Side-chain replacements in an antibody against ribosomal protein uL23

The target is the archaeal large ribosomal subunit protein uL23: MKNPHDVIVHPLITEKTVATMERDNILTFIVTMESNKQDIYNAVEELYEVEVEKVSTTVLSSGKKKAYVKLKEEYPADEVATKIGVF

The starting binder is an antibody Fv, with each chain numbered sequentially: VH: QVQLVQSGAEVKKPGASVKVSCKASGYDFEYYILHWVRQAPGQGLEWMGRIIPDEGETKYAPRLQDRVTMTRDTSTSTVYMELSSLRSEDTAVYYCARIEVDAKETYWGQGTTVTVSS VL: DVVMTQSPLSLPVTLGQPASISCKSSQSLKEISSLSVLHWFQQRPGQSPRRLIYKESNRASGVPDRFSGSGSGTDFTLKISRVEAEDVGVYYCMQSSFTLSTFGQGTRLEIK

Modelled complex:
């Protein structure tokens, strides 16, 4: 299992990602290119002490990898975001 | 170490504009919100606005929205605040700052004195 | 517009006695944004501000435990259990959200 700090580069906070956080209970991260969904799943659960429902990824034209991490409903993403201090 | 270094003091006439820079170092510039806060002599702190350097998204205090513009240059890790149509009441020290919701530290620039005199 | 109202604006305190500063928001923080939080800053004479309390009740690094914050909704309080000489300065509450942030007017704490 990879070190969570070698998987999660940083949270991604924009008006769009805040909207998806509030609407869909999703936290968005920039992750390392070598990370897979299971790595991201495990890293987020370990770092932030939450339960993850689903991970999706996409590679941006910039060459960065973005992860959409949906939390289980008992973990409101907006509350978690304020705990991790992303803004 | 995180540092925010601002441009030097400015003296301006009413009606002019001022552009203050804030150069960031010691962290990943694109991913942290930068705020601008000013303080007139003998007065309290006034939040002016913030910028997200990644895409340059801005929000401004309603009182200043028509006169303030914030921009950034990611290649130099620098944020700019421009205030137009200056008035004497804009005389203040202007700060850039990192103020995260859940962080034990805040980081403030050294402040830039802008004096507006006729 | 969100208005943060502090009281008192001037607070003379005898050394060793408690002090309490109120901050009231014109709107509940949750109504402003689900991400809105309340911070407390201290500004000593001639210095840049520093944060004392973040997210209503959490002490920032190096802040003595005689400082505490509490409150929710519209009503927030900063307490100093025993005022010391180094506590002289101006105290500001700040509502902080992703979109807009607002400072209170400040409370000047003086020893007397």
């Amino acid at each position: 299992m990879k070190n969570p700090h070698d998987v999660i580069v940083h949270p991604l906070i924009t008006e769009k990602t805040v909207a998806t956080m509030e609407r869909d209970n999703i936290l968005t991260f920039i992750v390392t290119m070598e990370s897979n969904k299971q790595d991201i799943y495990n890293a987020v659960e370990e770092l932030y002490e939450v339960e993850v429902e689903k991970v999706s990824t996409t590679v941006l034209s910039s060459g960065k990898k973005k992860a959409y991490v949906k939390l289980k409903e008992e973990y409101p993403a907006d509350e978690v975001a304020t705990k991790i201090g992303v803004f | 170490q995180v540092q925010l270094v601002q441009s030097g003091a400015e003296v301006k006439k009413p009606g002019a504009s001022v552009k203050v820079s804030c150069k960031a170092s010691g962290y990943d510039f694109e991913y942290y919100i930068l705020h601008w806060v000013r303080q007139a002599p003998g007065q309290g702190l006034e939040w002016m606005g913030r910028i997200i350097p990644d895409e340059g998204e801005t929000k401004y205090a309603p009182r200043l929205q028509d006169r303030v513009t914030m921009t950034r240059d990611t290649s130099t890790s620098t944020v700019y605040m421009e205030l137009s149509s200056l008035r004497s009441e804009d005389t203040a020290v202007y700060y850039c700052a990192r103020i995260e919701v859940d962080a034990k530290e805040t980081y403030w620039g050294q402040g830039t004195t802008v004096t507006v005199s006729s | 517009d969100v208005v943060m109202t502090q009281s008192p604006l001037s607070l003379p305190v005898t050394l060793g006695q408690p002090a309490s500063i109120s901050c009231k928001s014109s709107q509940s923080l949750k109504e402003i944004s689900s991400l809105s939080v309340l911070h407390w800053f201290q500004q000593r004479p001639g210095q840049s501000p520093r944060r004392l309390i973040y997210k209503e009740s959490n002490r920032a690094s190096g802040v003595p435990d005689r400082f505490s914050g509490s409150g929710s909704g519209t009503d927030f309080t900063l307490k100093i259990s025993r005022v010391e000489a180094e506590d002289v300065g101006v105290y500001y509450c700040m509502q902080s959200s992703f979109t807009l942030s607002t400072f209170g007017q400040g409370t000047r704490l003086e020893i007397k």

The site includes the target's stretch from Val9 to Glu22, nearby strand residues Ile30, Leu60 and Lys64, and a final helix leading into the Gly85–Phe87 tail. At the start, heavy-chain Ile33, Glu100 and Val101 and light-chain Leu35 surround target Phe87, while heavy-chain Glu30 and Lys59 form salt bridges with target Lys64 and Glu15, respectively. All structures and outcomes here are computed predictions, untested by experiment.

Trial 1. With phenylalanine in place of heavy-chain Ile33 and lysine in place of heavy-chain Thr58, the binder is predicted to hold the target more loosely than the running best, the starting design. Ile33 rests against target Phe87, whereas Thr58 has no steady contact. The variant cannot be placed reliably, so its new contacts are unknown.

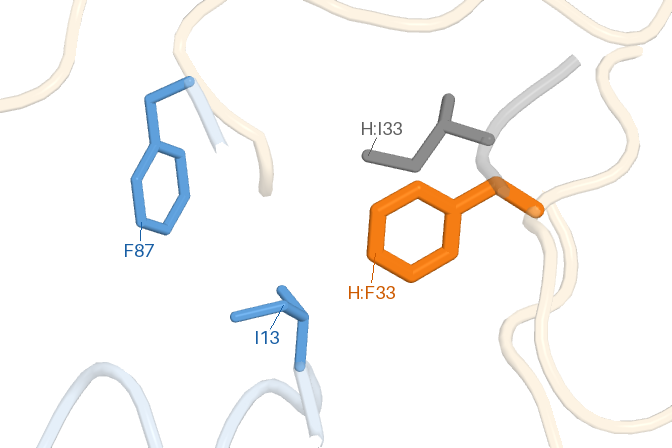
Phenylalanine in place of heavy-chain Ile33 near target Ile13 and Phe87, with the old side chain gray, the new one orange and target residues blue. Throughout, dashed lines are the polar contacts of just the one model drawn; a bond that most other predictions lack is treated as absent in the text.

Trial 2. For phenylalanine in place of heavy-chain Ile33 alone, the computed verdict is detrimental. The pose is again uncertain, but this replacement is enough to cause a loss. The space beside target Phe87 may fit a branched aliphatic side chain better than a larger ring.

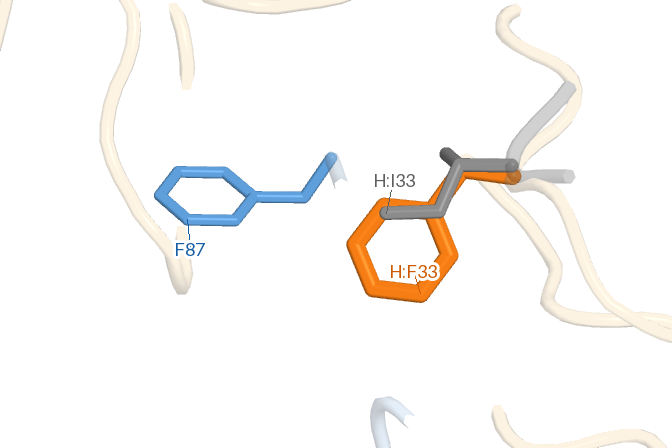
Phenylalanine in place of heavy-chain Ile33, overlaid on the earlier pose beside target Phe87.

Trial 3. Predicted binding with glutamine in place of heavy-chain Tyr31 is about level with the running best, which stays. Tyrosine lies against target His10 and hydrogen-bonds to Lys64; glutamine meets target Leu60 in a different pose. Because the binder moves, the tie does not show that these side chains do the same job.

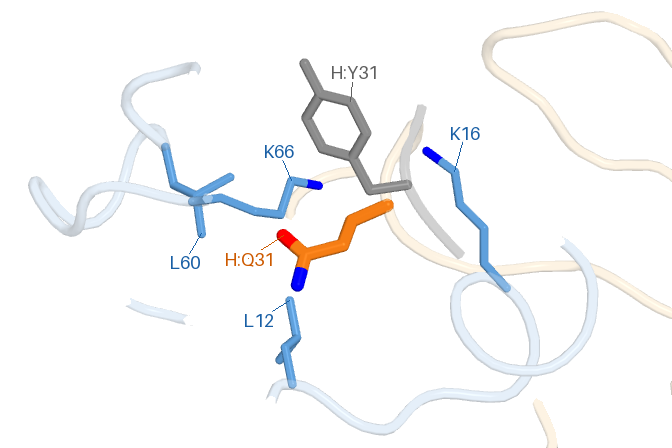
Glutamine in place of heavy-chain Tyr31 near target Leu60 and Lys66, with the old binder overlaid on the new pose.

Trial 4. With aspartate in place of heavy-chain Glu100 and proline in place of light-chain Leu100, the modelled hold is far looser than the running best's. Glu100 contacts target Phe87, while Leu100 has no consistent target partner. No dependable pose emerges; aspartate's shorter reach or proline's constraint on the backbone could be responsible.

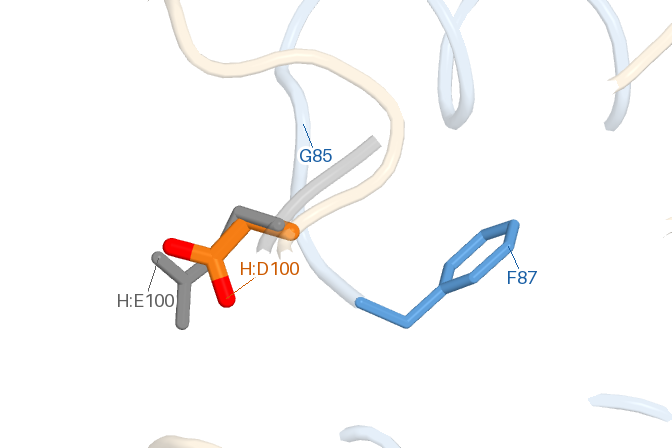
Aspartate in place of heavy-chain Glu100, overlaid on the earlier pose near target Gly85 and Phe87.

Trial 5. Tyrosine in place of heavy-chain Asp102, with glutamate in place of light-chain Lys55, is predicted to be detrimental. Asp102 sits against target Lys83, and Lys55 grazes target Thr82 and Lys83. Added bulk or reversed charge may disturb the fit at this helix, but the variant's position is too uncertain to tell.

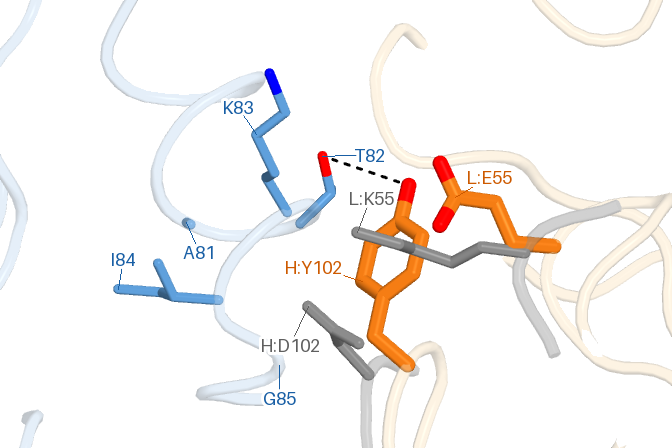
Tyrosine in place of heavy-chain Asp102 and glutamate in place of light-chain Lys55, near target Thr82 and Lys83.

Trial 6. For leucine in place of heavy-chain Tyr31 and valine in place of light-chain Leu35, computed binding shows a large loss relative to the running best. Leucine cannot supply tyrosine's hydrogen bond to target Lys64, and valine may fall short of target Asp78 and Phe87, which Leu35 reaches. Without a trustworthy pose, both explanations are inferences.

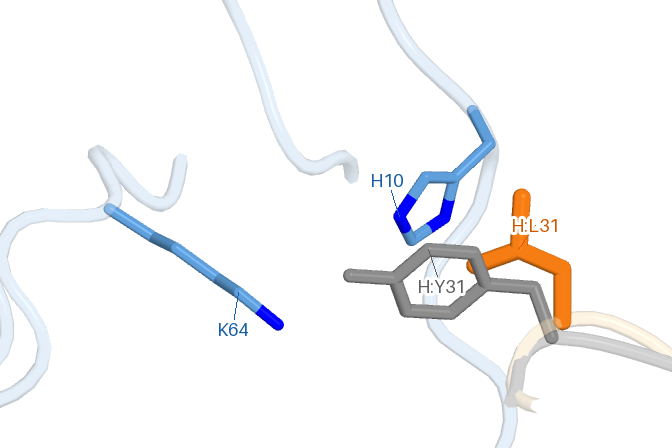
Leucine in place of heavy-chain Tyr31, overlaid on the earlier pose near target His10 and Lys64.

Trial 7. With phenylalanine in place of heavy-chain Ile52 and threonine in place of heavy-chain Asp54, the binder is expected to hold on more loosely than the running best. Ile52 only brushes target Ile13, and Asp54 skims target Leu12 and Thr14. These faint contacts do not explain the loss, and the new ones are unresolved.

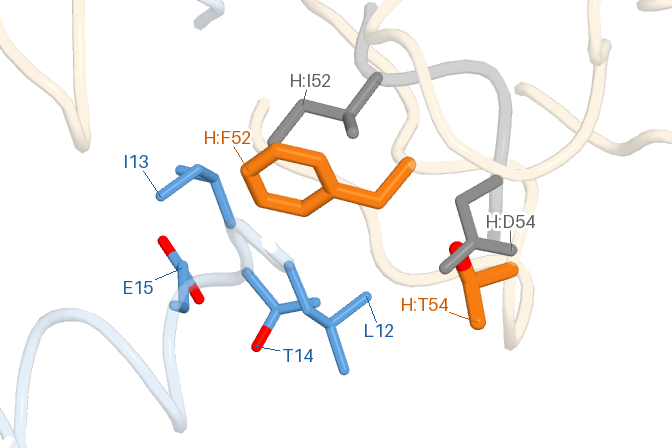
Phenylalanine and threonine in place of heavy-chain Ile52 and Asp54, beside target Leu12 through Glu15.

Trial 8. For asparagine in place of heavy-chain Tyr31 and tyrosine in place of light-chain Leu35, the predicted verdict is strongly detrimental. The first removes a ring from beside target His10, and the second may crowd target Asp78 and Phe87. The variant has no clear placement, and neither replacement can be blamed alone.

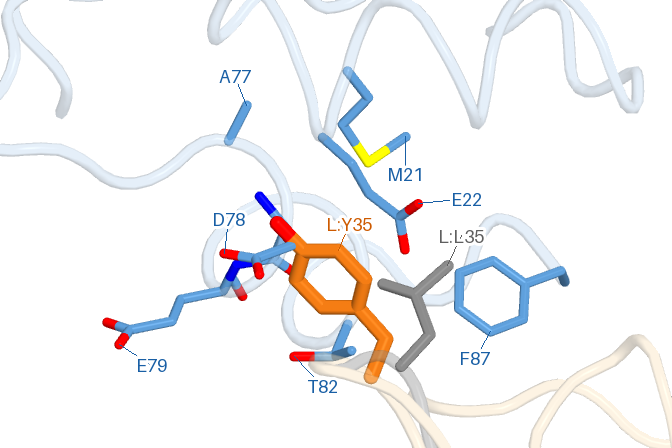
Tyrosine in place of light-chain Leu35, overlaid on the earlier pose near target Met21, Asp78 and Phe87.

Trial 9. Modelled binding with valine in place of heavy-chain Ile99 and tryptophan in place of light-chain Lys55 falls far below the running best, still the starting design. Ile99 lightly touches target Phe87, as Lys55 does target Thr82 and Lys83. Tryptophan may be too bulky there, or valine may support its loop less well, but no reliable structure settles this.

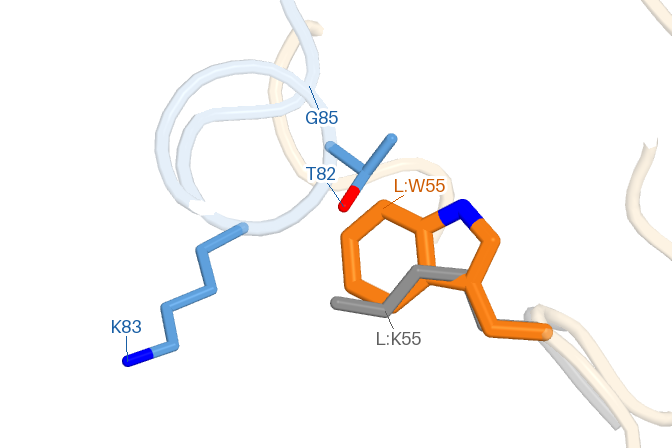
Tryptophan in place of light-chain Lys55, overlaid on the earlier pose near target Thr82, Lys83 and Gly85.

Trial 10. With arginine in place of heavy-chain Lys59 and histidine in place of light-chain Thr99, the binder is predicted to hold on far more tightly and becomes the running best. Arginine keeps the salt bridge to target Glu15. Histidine grazes target Glu15, Val18 and Glu22, where threonine has no steady contact. Elsewhere, heavy-chain Val101 gains a backbone hydrogen bond with target Gly85, light-chain Phe98 reaches target Phe87, and heavy-chain Glu57 no longer holds its charge close to target Glu15. The gain may reflect better seating of the whole interface, and neither replacement is isolated.

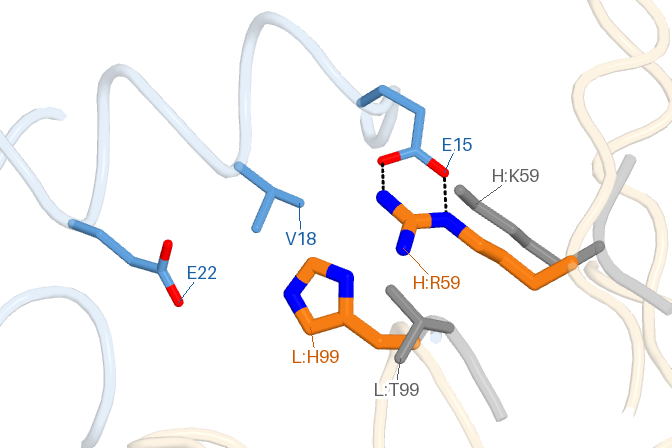
Arginine in place of heavy-chain Lys59 and histidine in place of light-chain Thr99, near target Glu15, Val18 and Glu22.

Trial 11. For asparagine in place of heavy-chain Tyr31 and arginine in place of light-chain Phe98, the computed verdict is strongly detrimental. Phe98 nestles among target Ile13, Thr14, Glu15, Val18 and Phe87, whereas arginine merely brushes target Glu22. The pose changes, with asparagine hydrogen-bonding to target Lys66. Losing the ring's broad contact plausibly contributes, though the replacements come together.

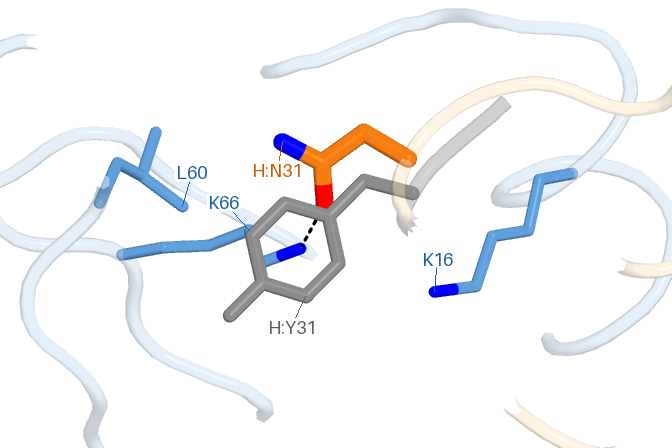
Asparagine in place of heavy-chain Tyr31 near target Lys16, Leu60 and Lys66, with the old binder overlaid on the new pose.

Trial 12. For tryptophan in place of heavy-chain Asp54 and lysine back in place of heavy-chain Arg59, predicted binding shows a gain over the running best, and both are carried forward. Aspartate hardly reaches target Leu12 and Thr14, but tryptophan spreads across them and onto Ile30 and Leu60. Lysine retains the bridge to target Glu15. Heavy-chain Tyr31 also gains contact with target Val9, while light-chain Ser34 loses its close fit against target Asp78. Covering a largely nonpolar patch with a broad ring is the likely benefit, although tryptophan is not tried alone.

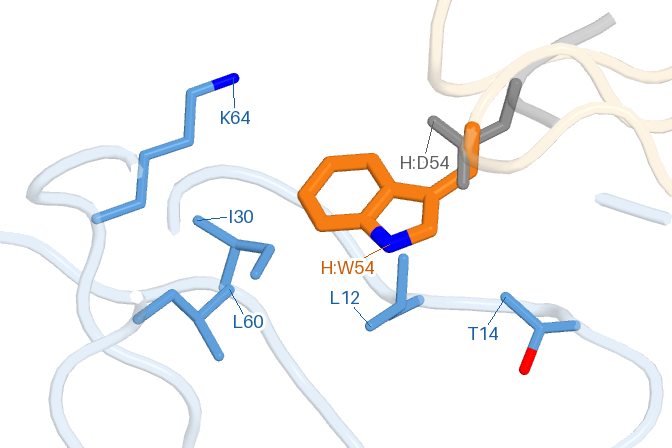
Tryptophan in place of heavy-chain Asp54, among target Leu12, Thr14, Ile30, Leu60 and Lys64.

Trial 13. With asparagine in place of heavy-chain Asp102, the modelled hold is tighter, and the variant becomes the running best. In the preceding design, aspartate only skims target Thr82 through Gly85. Asparagine hydrogen-bonds to the backbone of target Lys83 and settles against Gly85, with which it also bonds backbone to backbone. Light-chain Ser34 regains its fit against target Asp78. An amide can donate a hydrogen bond to a backbone carbonyl, as a carboxylate cannot, which probably explains the preference.

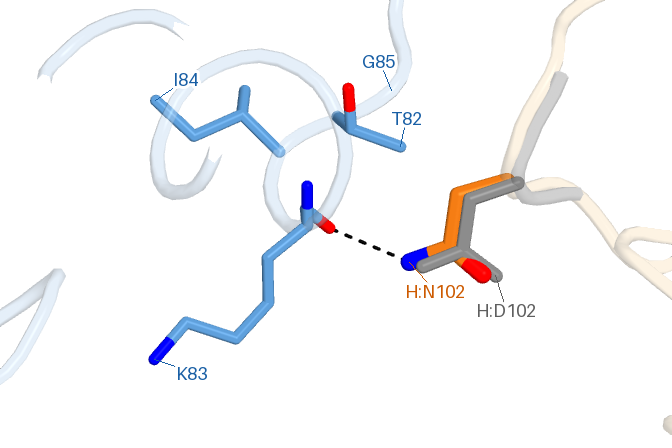
Asparagine in place of heavy-chain Asp102, beside target Thr82 through Gly85.

Trial 14. Isoleucine in place of heavy-chain Tyr31, with asparagine in place of light-chain Ser34, is predicted to be detrimental. Tyrosine now covers target Val9, His10 and Ile30, of which isoleucine keeps only His10. Asparagine engages target Asp78 much as serine does. Despite new contacts elsewhere, heavy-chain Glu30 loses its salt bridge to target Lys64, and heavy-chain Tyr32 leaves target His10 for Val86. This suggests, without proving, that disturbing the heavy-chain loop causes the loss.

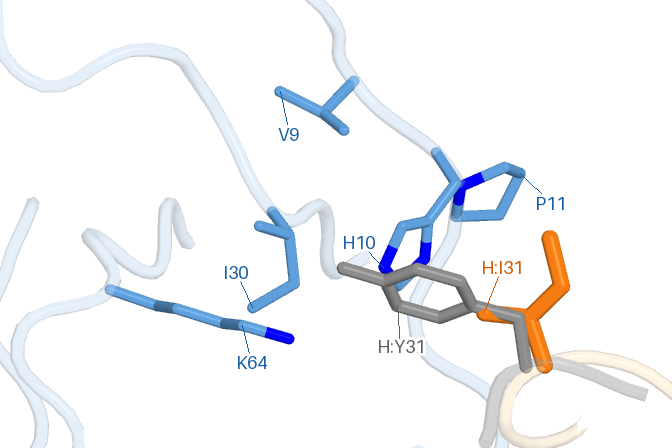
Isoleucine in place of heavy-chain Tyr31, near target Val9, His10, Ile30 and Lys64.

Trial 15. For glutamine in place of heavy-chain Glu30 and tyrosine in place of heavy-chain Glu57, computed binding shows a loss relative to the running best. Neutral glutamine reduces the salt bridge with target Lys64 to a glancing touch. Tyrosine still leans on target Glu15 but lacks the hydrogen bond to its backbone. Heavy-chain Glu55 picks up bonds to that backbone and to target Thr14, apparently without making up the difference.

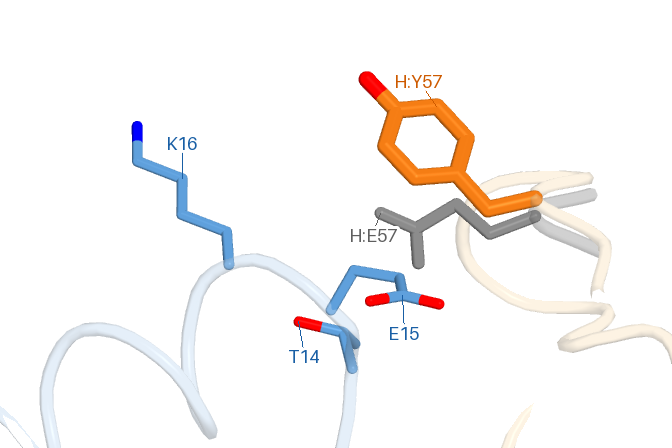
Tyrosine in place of heavy-chain Glu57, beside target Thr14, Glu15 and Lys16.

The best design overall comes from trial 13 and is predicted to bind far better than the start. It carries tryptophan in place of heavy-chain Asp54, asparagine in place of heavy-chain Asp102 and histidine in place of light-chain Thr99.

Its sequence is: VH: QVQLVQSGAEVKKPGASVKVSCKASGYDFEYYILHWVRQAPGQGLEWMGRIIPWEGETKYAPRLQDRVTMTRDTSTSTVYMELSSLRSEDTAVYYCARIEVNAKETYWGQGTTVTVSS VL: DVVMTQSPLSLPVTLGQPASISCKSSQSLKEISSLSVLHWFQQRPGQSPRRLIYKESNRASGVPDRFSGSGSGTDFTLKISRVEAEDVGVYYCMQSSFHLSTFGQGTRLEIK

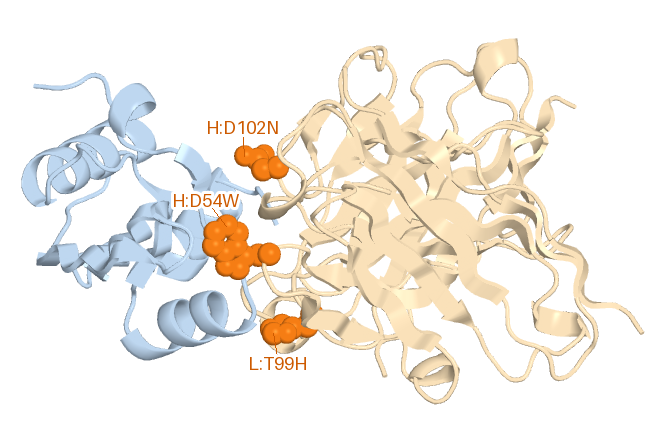
The whole final complex, with the target pale blue, the binder pale orange and side chains that differ from the start as orange spheres.

Against this target, the predictions favor close nonpolar contact in two regions. Around target Phe87, they favor aliphatic side chains at heavy-chain Ile33 and Val101 and light-chain Leu35, with the ring of light-chain Phe98 extending to target Ile13 and Val18. Across target Val9, His10, Leu12, Ile30 and Leu60, they favor broad aromatics, as in heavy-chain Tyr31 and Trp54.

The favored polar arrangement has an acid at heavy-chain position 30 for target Lys64, and bases at heavy-chain positions 50 and 59 for target Glu15, with either lysine or arginine serving at 59. Heavy-chain Glu57, Val101 and Asn102 hydrogen-bond to the target's backbone, and the neutral amide at 102 is the one gain isolated by a single replacement. Light-chain His99 accompanies a large predicted gain, though its own share is unknown.

The predictions argue against phenylalanine at heavy-chain position 33. Less directly, because the evidence comes from paired replacements, they also argue against resizing light-chain Leu35, putting a charge in place of light-chain Phe98, placing an acid or a bulky ring at light-chain position 55, and giving up the salt bridge to target Lys64.